Designing an antibody against a bacterial acyl carrier protein

A protein surface that mixes greasy and charged side chains poses a chemical problem: a binder must cover the nonpolar atoms without burying charges that have no partner. The site here, on the acyl carrier protein of Mycolicibacterium fluoranthenivorans, is mostly helical and presents leucines, a methionine and a histidine alongside acidic and basic residues.

Target sequence: MSDTVKGMTATREEVLLAVRELIAERLEIPLAEVPPEAPLFELSGMDSLKLMHGMLLVEQRFGVTVDTNKAITVQTVQDLADLLLSSMEDN

Starting antibody Fv, heavy and light variable domains: VH: QVQLQQSGAELMKPGASVKISCKATGYTFTDDDMEWVKQRPGHGLEWIGEIDPEDGETHYNEKFKGKATFTADKSSNTAYMQLSSLTSEDSAVYYCARLDLGDGLRLDYWGQGTSVTVSS VL: DIKMTQSPSSMYASLGERVTITCKASQDIEFFLNWFQQKPGKSPKTLIYRAKLLADGVPSRFSGSGSGQDYSLTISSLEYEDMGIYYCLQLYRYPLTFGSGTKLEIK

The predicted pose of the binder on its target:
């Protein structure tokens, strides 16, 4: 497992890259296949199990708890990164 | 309260088909996946597959492709599993179970089970 | 497919004894593991999820541990109501796969 991003003010770009890397690793696809605008459910090899793994691993890696009501609205890779950033700022 | 109510026991002849229902109450049916599990005495628990009620997407254990078919009816909040070409190997208790996607990936609620007996 | 090797297949233990049941996965499953208890004639009941988290209403004498490929369920002090069959389940990759079960009996 990769080192967690902790104890820092992470930029939007840094968080987005970390999210893209987690997804690419989990789906076993190149990073280039995980652009910020991609709908999560259209990523190659994505299924409900892998999506939920991604959400849980993101929460663990960044040490945050994501609001379930806001998580329902996530559709793209960028949306997930932005939700995570929002959760980090609230902590 | 979340409840999964399954249809009653079935006594079937070899070669027939059976359709087991699983009616969900107490949560938004389309928010979580529905899993199907087989249990035979001496064989433990075996995952058959799952359906996402939102869009009907399915994943089958390869061992059950062609044997099991899943559907879901959003209007009645009911998931179904059809077993085809029944043999004595299909005699088992079948469970539906909710895969809770919002709370750490767990099978948190199980139906009461449906016994299917295929006569020889 | 990920194979879950569960041991022992059955065991006898005394009231108050510490009991440990293990599951070994054929590959790293990153804590995506549930533990279940099943009593005769009943549906399985989830005890532990995410390898270590106690499900609602489960007594604190139950705990989960492990990482990578090796996971354990521990009952710190066995009670009569704990008799039954215990299963692990990996939720890391399709197909989801169960361990073969551990039958726990009071001697």
């Amino acid at each position: 497992m990769s080192d967690t991003v902790k104890g820092m003010t992470a930029t939007r770009e840094e968080v987005l890259l970390a999210v893209r890397e987690l997804i690419a690793e989990r789906l076993e696809i190149p990073l280039a296949e995980v652009p910020p605008e991609a709908p999560l459910f259209e990523l190659s090899g994505m299924d409900s199990l892998k999506l939920m793994h991604g959400m849980l691993l993101v929460e663990q890696r960044f040490g945050v708890t994501v609001d379930t009501n806001k998580a329902i609205t996530v559709q793209t890779v960028q949306d997930l990164a932005d939700l995570l950033l929002s959760s980090m700022e609230d902590n | 309260q979340v409840q999964l109510q399954q249809s009653g026991a079935e006594l079937m002849k070899p070669g027939a088909s059976v359709k087991i229902s699983c009616k969900a109450t107490g949560y938004t049916f389309t928010d979580d996946d529905m899993e199907w599990v087989k249990q035979r005495p001496g064989h433990g628990l075996e995952w058959i597959g799952e359906i996402d009620p939102e869009d009907g997407e399915t994943h089958y254990n390869e061992k059950f492709k062609g044997k099991a078919t899943f559907t879901a009816d959003k209007s009645s909040n009911t998931a179904y599993m059809q077993l085809s070409s029944l043999t004595s190997e299909d005699s088992a208790v079948y469970y539906c179970a909710r895969l809770d996607l919002g709370d750490g990936l767990r099978l948190d609620y199980w139906g009461q089970g449906t016994s299917v007996t295929v006569s020889s | 497919d990920i194979k879950m090797t569960q041991s022992p297949s059955s065991m006898y233990a005394s009231l108050g004894e510490r009991v440990t049941i293990t599951c070994k996965a054929s590959q790293d499953i990153e804590f995506f593991l549930n533990w279940f208890q099943q009593k005769p004639g009943k549906s399985p009941k989830t005890l532990i999820y995410r390898a270590k988290l106690l499900a609602d209403g489960v007594p604190s004498r139950f705990s989960g541990s492990g990482s990578g490929q090796d996971y354990s369920l521990t009952i710190s002090s066995l009670e009569y109501e704990d008799m039954g069959i215990y299963y692990c389940l990996q939720l890391y990759r399709y197909p989801l796969t169960f361990g073969s079960g551990t039958k726990l009996e009071i001697k």

Residues are numbered sequentially along each chain, not by an antibody scheme. Every structure and every effect on binding described here comes from computation rather than experiment. Each variant is made from the working design, the best so far, which changes only when a variant improves on it.

The starting design has no reliable binding pose, so its contacts are unknown. Would light F32I and Y94A, which remove aromatic rings from CDR-L1 and CDR-L3, change predicted binding?

Result: Yes, it weakens. No dependable pose emerges to show which mutation is responsible.

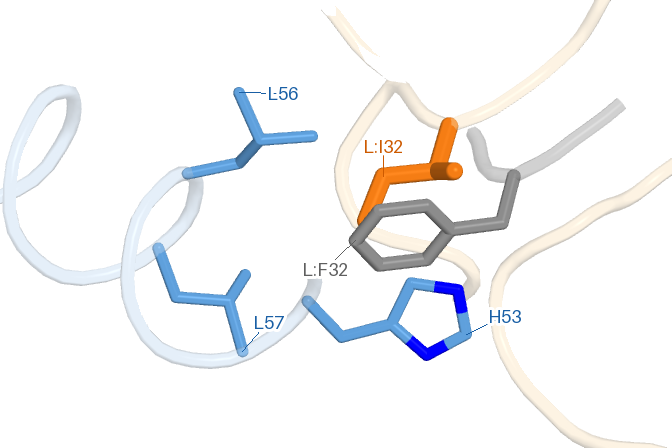
Light F32I is shown with target H53, L56 and L57, with the old side chain gray, the new one orange and target residues blue. In every panel, a dashed line is a polar contact in that particular model; the text follows the consensus of the predictions, so the two can differ.

Heavy L105T in CDR-H3 and light R50N in CDR-L2 introduce smaller, neutral polar side chains. Which is predicted to bind more tightly, this variant or the working design?

Result: The working design. Lost nonpolar surface or charge could matter, but there are no trustworthy contacts to check.

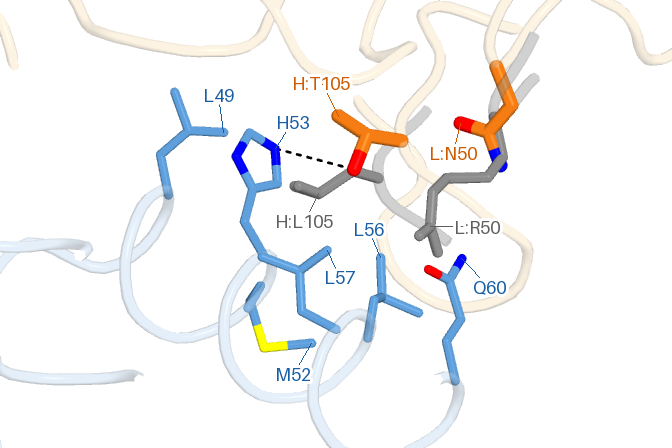
Heavy L105T and light R50N are shown with target L49, M52, H53 and L56.

Heavy D33F in CDR-H1, with light R93F and Y94M in CDR-L3, makes both loops more hydrophobic. Would the binder improve?

Result: Probably not; it looks worse. The pose remains uncertain, suggesting that extra hydrophobicity alone is not enough.

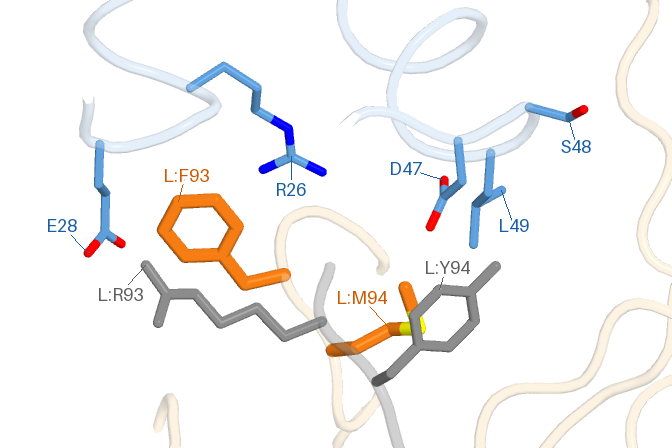
Light R93F and Y94M are shown with target R26, E28, D47 and L49.

Light Y92A and R93S trim two large CDR-L3 side chains. Would predicted binding differ from that of the working design?

Result: No, essentially not, so neither is kept. Light A92 makes a backbone hydrogen bond to target H53, while light S93 only grazes target L49 and H53.

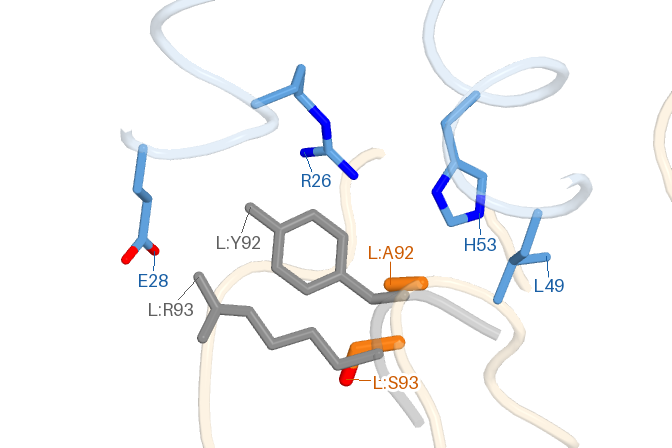
Light Y92A and R93S are shown with target R26, E28, L49 and H53.

Heavy L101G removes a CDR-H3 side chain, and light Y94E puts an acid in CDR-L3. Is this variant or the working design expected to hold the target more tightly?

Result: The working design. Glycine may loosen the loop, but without a credible pose the cause stays open.

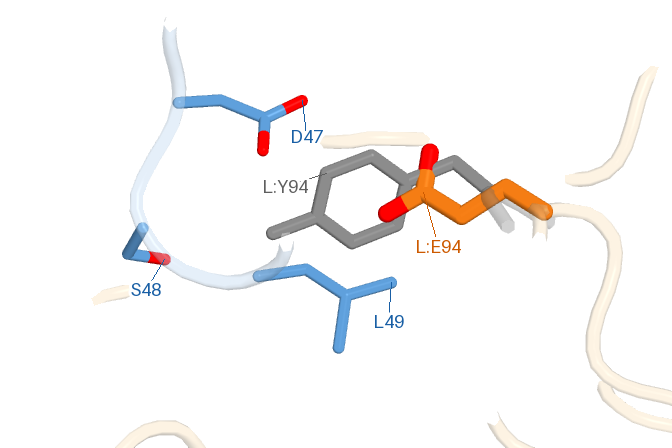
Light Y94E is shown with target D47, S48 and L49.

Heavy G102N gives a CDR-H3 glycine position a polar amide side chain. Would that make a better binder?

Result: Probably not; it looks unchanged. Heavy N102 hydrogen-bonds to target T68, perhaps only repaying the cost of displacing water. The glycine stays.

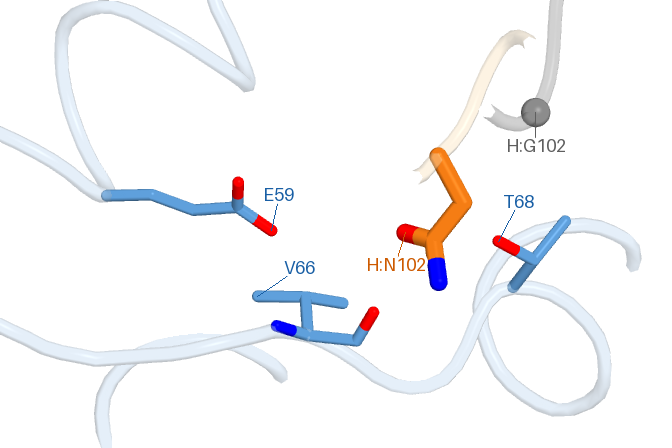
Heavy G102N is shown with target E59, V66 and T68.

Heavy D33T removes a negative charge from CDR-H1. Would modelled binding change?

Result: No, it stays about the same. The threonine finds no lasting contact with the target and is not kept.

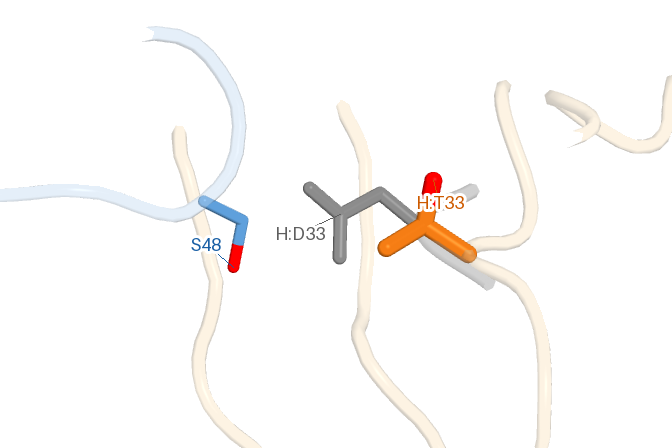
Heavy D33T is shown with target S48.

Heavy L101Y and L105M replace two CDR-H3 leucines, while light Y94V shrinks a CDR-L3 side chain. Which should bind more tightly in the prediction, the variant or the working design?

Result: The working design. The variant has no settled pose that could explain the loss.

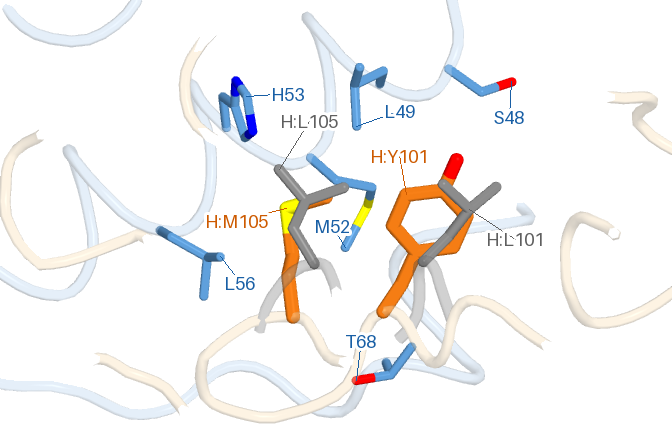
Heavy L101Y and L105M are shown with target S48, L49, M52 and L56.

Light F32V swaps a CDR-L1 ring for a small branched side chain. Would the binder be better for it?

Result: Probably not; it looks equivalent, and the pose is still unresolved. The phenylalanine stays, although its ring appears to add little at this stage.

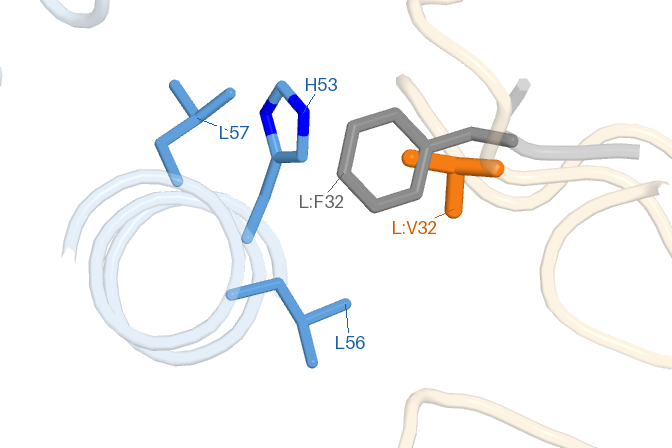
Light F32V is shown with target H53, L56 and L57.

Heavy L105A removes bulk from CDR-H3, and light R50W puts a large aromatic group in CDR-L2. Would the pair alter predicted binding?

Result: Yes, it becomes weaker. With no reliable pose, contacts offer no explanation.

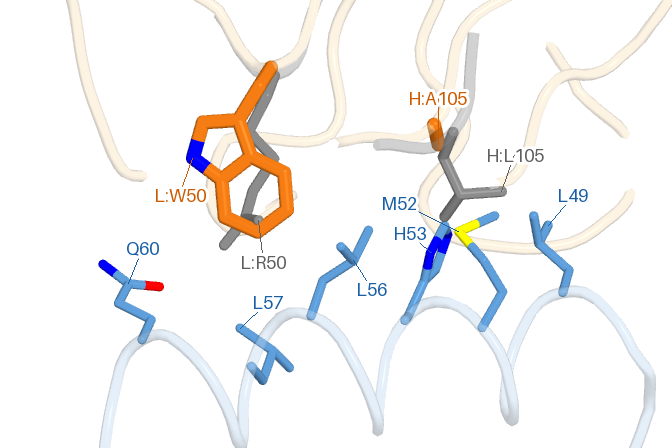
Heavy L105A and light R50W are shown with target M52, H53, L56 and Q60.

Light Y92F removes just a hydroxyl group from CDR-L3. Which has the tighter computed binding, this variant or the working design?

Result: The variant, which becomes the working design. Light F92 rests against target H53. A ring without a hydroxyl may be easier to bury in this arrangement, though the tyrosine's earlier surroundings are unknown.

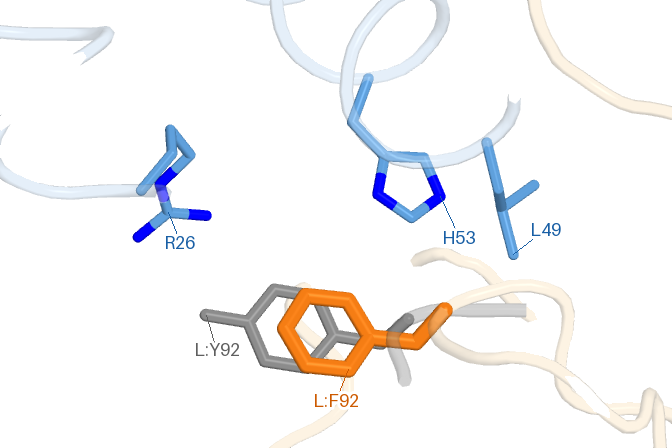
Light Y92F is shown with target R26, L49 and H53.

Heavy L105 now lies against target M52 and L56, and light Y94 against target D47 and L49. Would heavy L105I with light Y94R improve the binder?

Result: Probably, yes, and both carry forward. Heavy I105 touches target L49 and H53 as well as M52 and L56. Light R94 keeps the contact with target L49 and forms a salt bridge with target D47, despite the like charge of target K50 nearby. The pose shifts: heavy L101 meets target S48 and L49, and light E30 trades a salt bridge with target R26 for contact with target L57. Broader packing and the new charge pair may both help, but their effects cannot be separated.

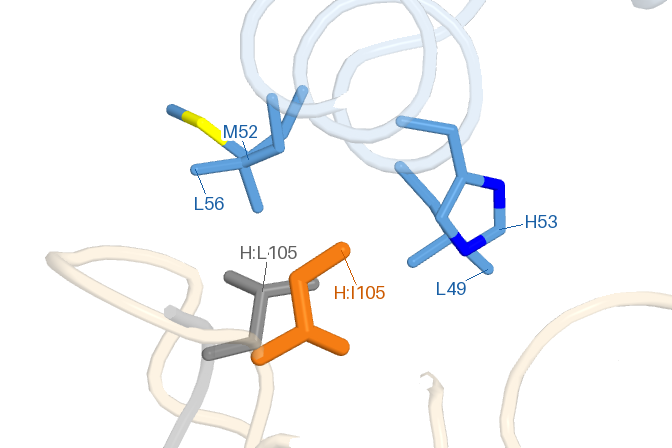
Heavy L105I is shown with target L49, M52, H53 and L56.

Light E30 touches target L57, while light F92 leans on target R26 and makes a backbone hydrogen bond to it. Would light E30Y with the reversion F92Y change predicted binding?

Result: Yes, it strengthens, and both are kept. Light Y30 retains the contact with target L57 and hydrogen-bonds to target E25. Light Y92 keeps both interactions with target R26 and also touches target H53. Tyrosine plausibly suits light 30 better than glutamate does, given a leucine and an acid as neighbours. The restored hydroxyl at light 92 may help in the shifted pose or merely be tolerated.

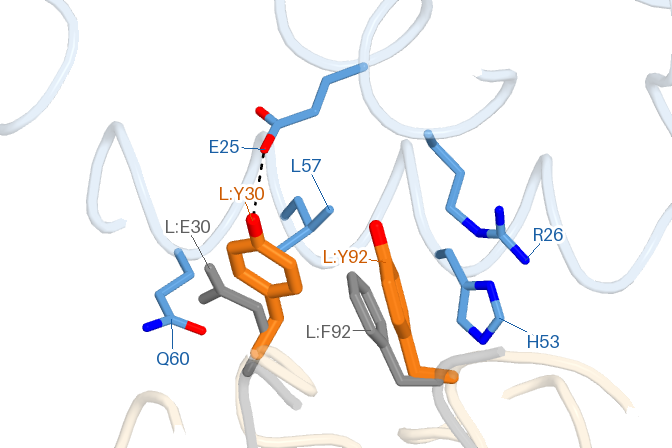
Light E30Y and F92Y are shown with target E25, R26, H53 and L57.

Heavy L101 sits against target S48 and L49, and light L91 in CDR-L3 makes a backbone hydrogen bond to target H53. Which is predicted to bind more tightly, a variant with heavy L101W and light L91V, or the working design?

Result: The working design, by a wide margin. Yet the old contacts persist, heavy W101 reaches target M52, and light Y92 gains a backbone hydrogen bond to target H53. The contacts do not explain the loss. Tryptophan might crowd the interface, or valine might support its loop less well.

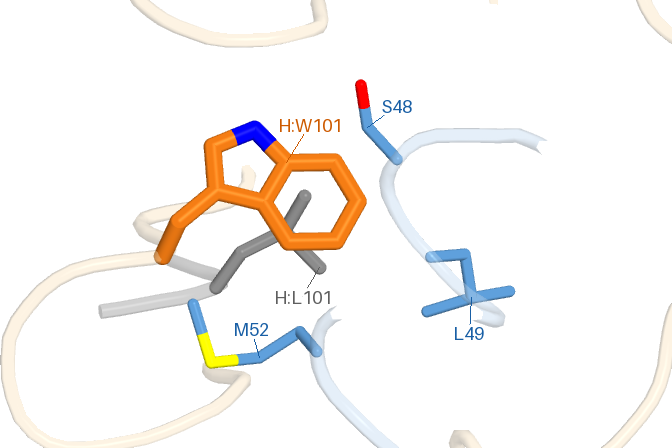
Heavy L101W is shown with target S48, L49 and M52.

Heavy D103N and R106I in CDR-H3, with light L33I in CDR-L1, alter residues that have no consistent target contact. Would they make the binder better?

Result: Probably, yes, and all three join the working design. The new residues make no lasting target contact either, so any benefit is presumably indirect, perhaps through loop shape or charge distribution.

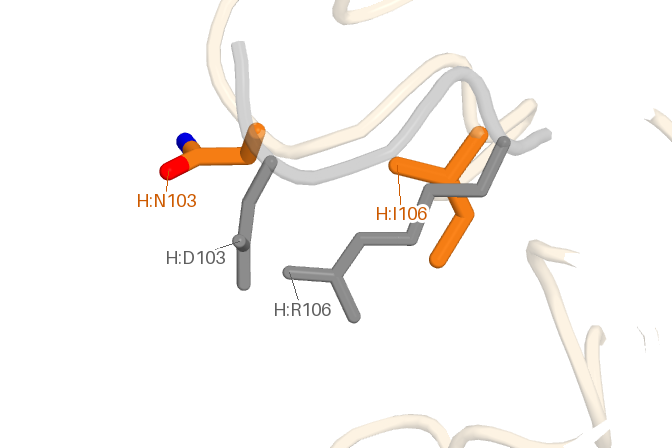
Heavy D103N and R106I are shown, with no target residue close enough to draw.

Light L91D places an acid at a position whose backbone hydrogen-bonds to target H53. Would computed binding differ?

Result: Yes, it is far weaker. Light D91 keeps that bond and adds another hydrogen bond to target H53. However, heavy I105 loses target L49 and M52, and heavy L101 exchanges target L49 for M52. Disrupted packing, and perhaps the cost of burying a charge, probably outweigh the added bond.

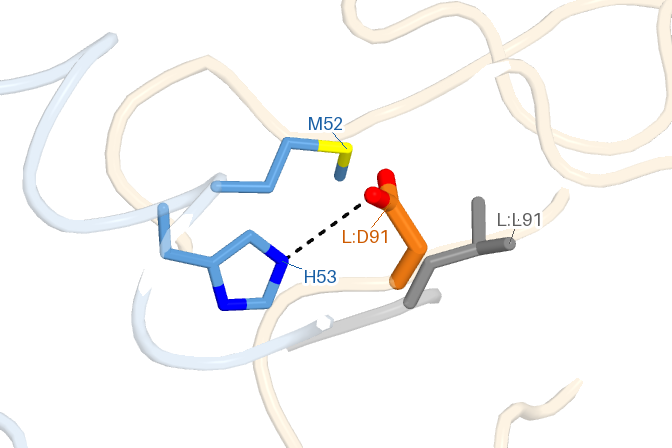
Light L91D is shown with target M52 and H53.

The best design overall carries heavy D103N, L105I and R106I with light E30Y, L33I and Y94R, while light 92 is back to its original tyrosine. It is predicted to bind far better than the start, with moderate confidence in the modelled interface.

Final sequence: VH: QVQLQQSGAELMKPGASVKISCKATGYTFTDDDMEWVKQRPGHGLEWIGEIDPEDGETHYNEKFKGKATFTADKSSNTAYMQLSSLTSEDSAVYYCARLDLGNGIILDYWGQGTSVTVSS VL: DIKMTQSPSSMYASLGERVTITCKASQDIYFFINWFQQKPGKSPKTLIYRAKLLADGVPSRFSGSGSGQDYSLTISSLEYEDMGIYYCLQLYRRPLTFGSGTKLEIK

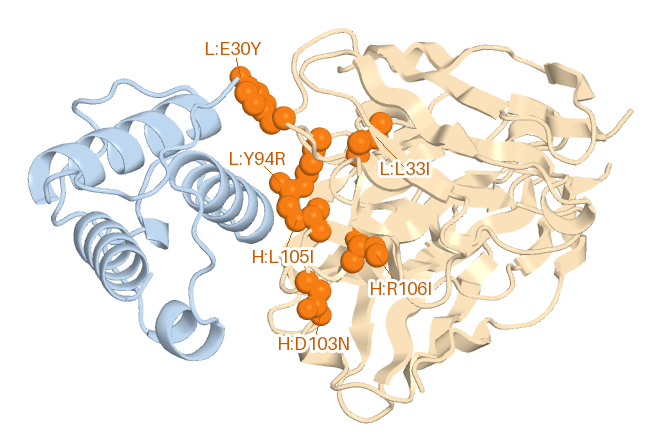
The final complex is shown with the target pale blue, the binder pale orange and side chains that differ from the start as orange spheres.

The predictions favor nonpolar cover for target L49, M52, H53, L56 and L57. Medium-sized aliphatic side chains at heavy 101 and 105 supply much of it, joined by the ring of light F32. Light R50 also touches target L56, and light F31 meets target Q60. Around this patch, the favored design offers polar partners: light R93 and R94 pair with target E28 and D47, light Y30 hydrogen-bonds to target E25, and light L91 and Y92 make backbone hydrogen bonds to target H53 and R26, respectively.

The predictions argue for keeping leucine at light 91 and especially against aspartate there. They also disfavor variants with glycine or aromatics at heavy 101, threonine, methionine or alanine at heavy 105, asparagine or tryptophan at light 50, and alanine, valine, methionine or glutamate at light 94, although these appear only alongside other mutations. Overall, they favor intact hydrophobic packing bordered by complementary charges over an extra hydrogen bond gained at that packing's expense.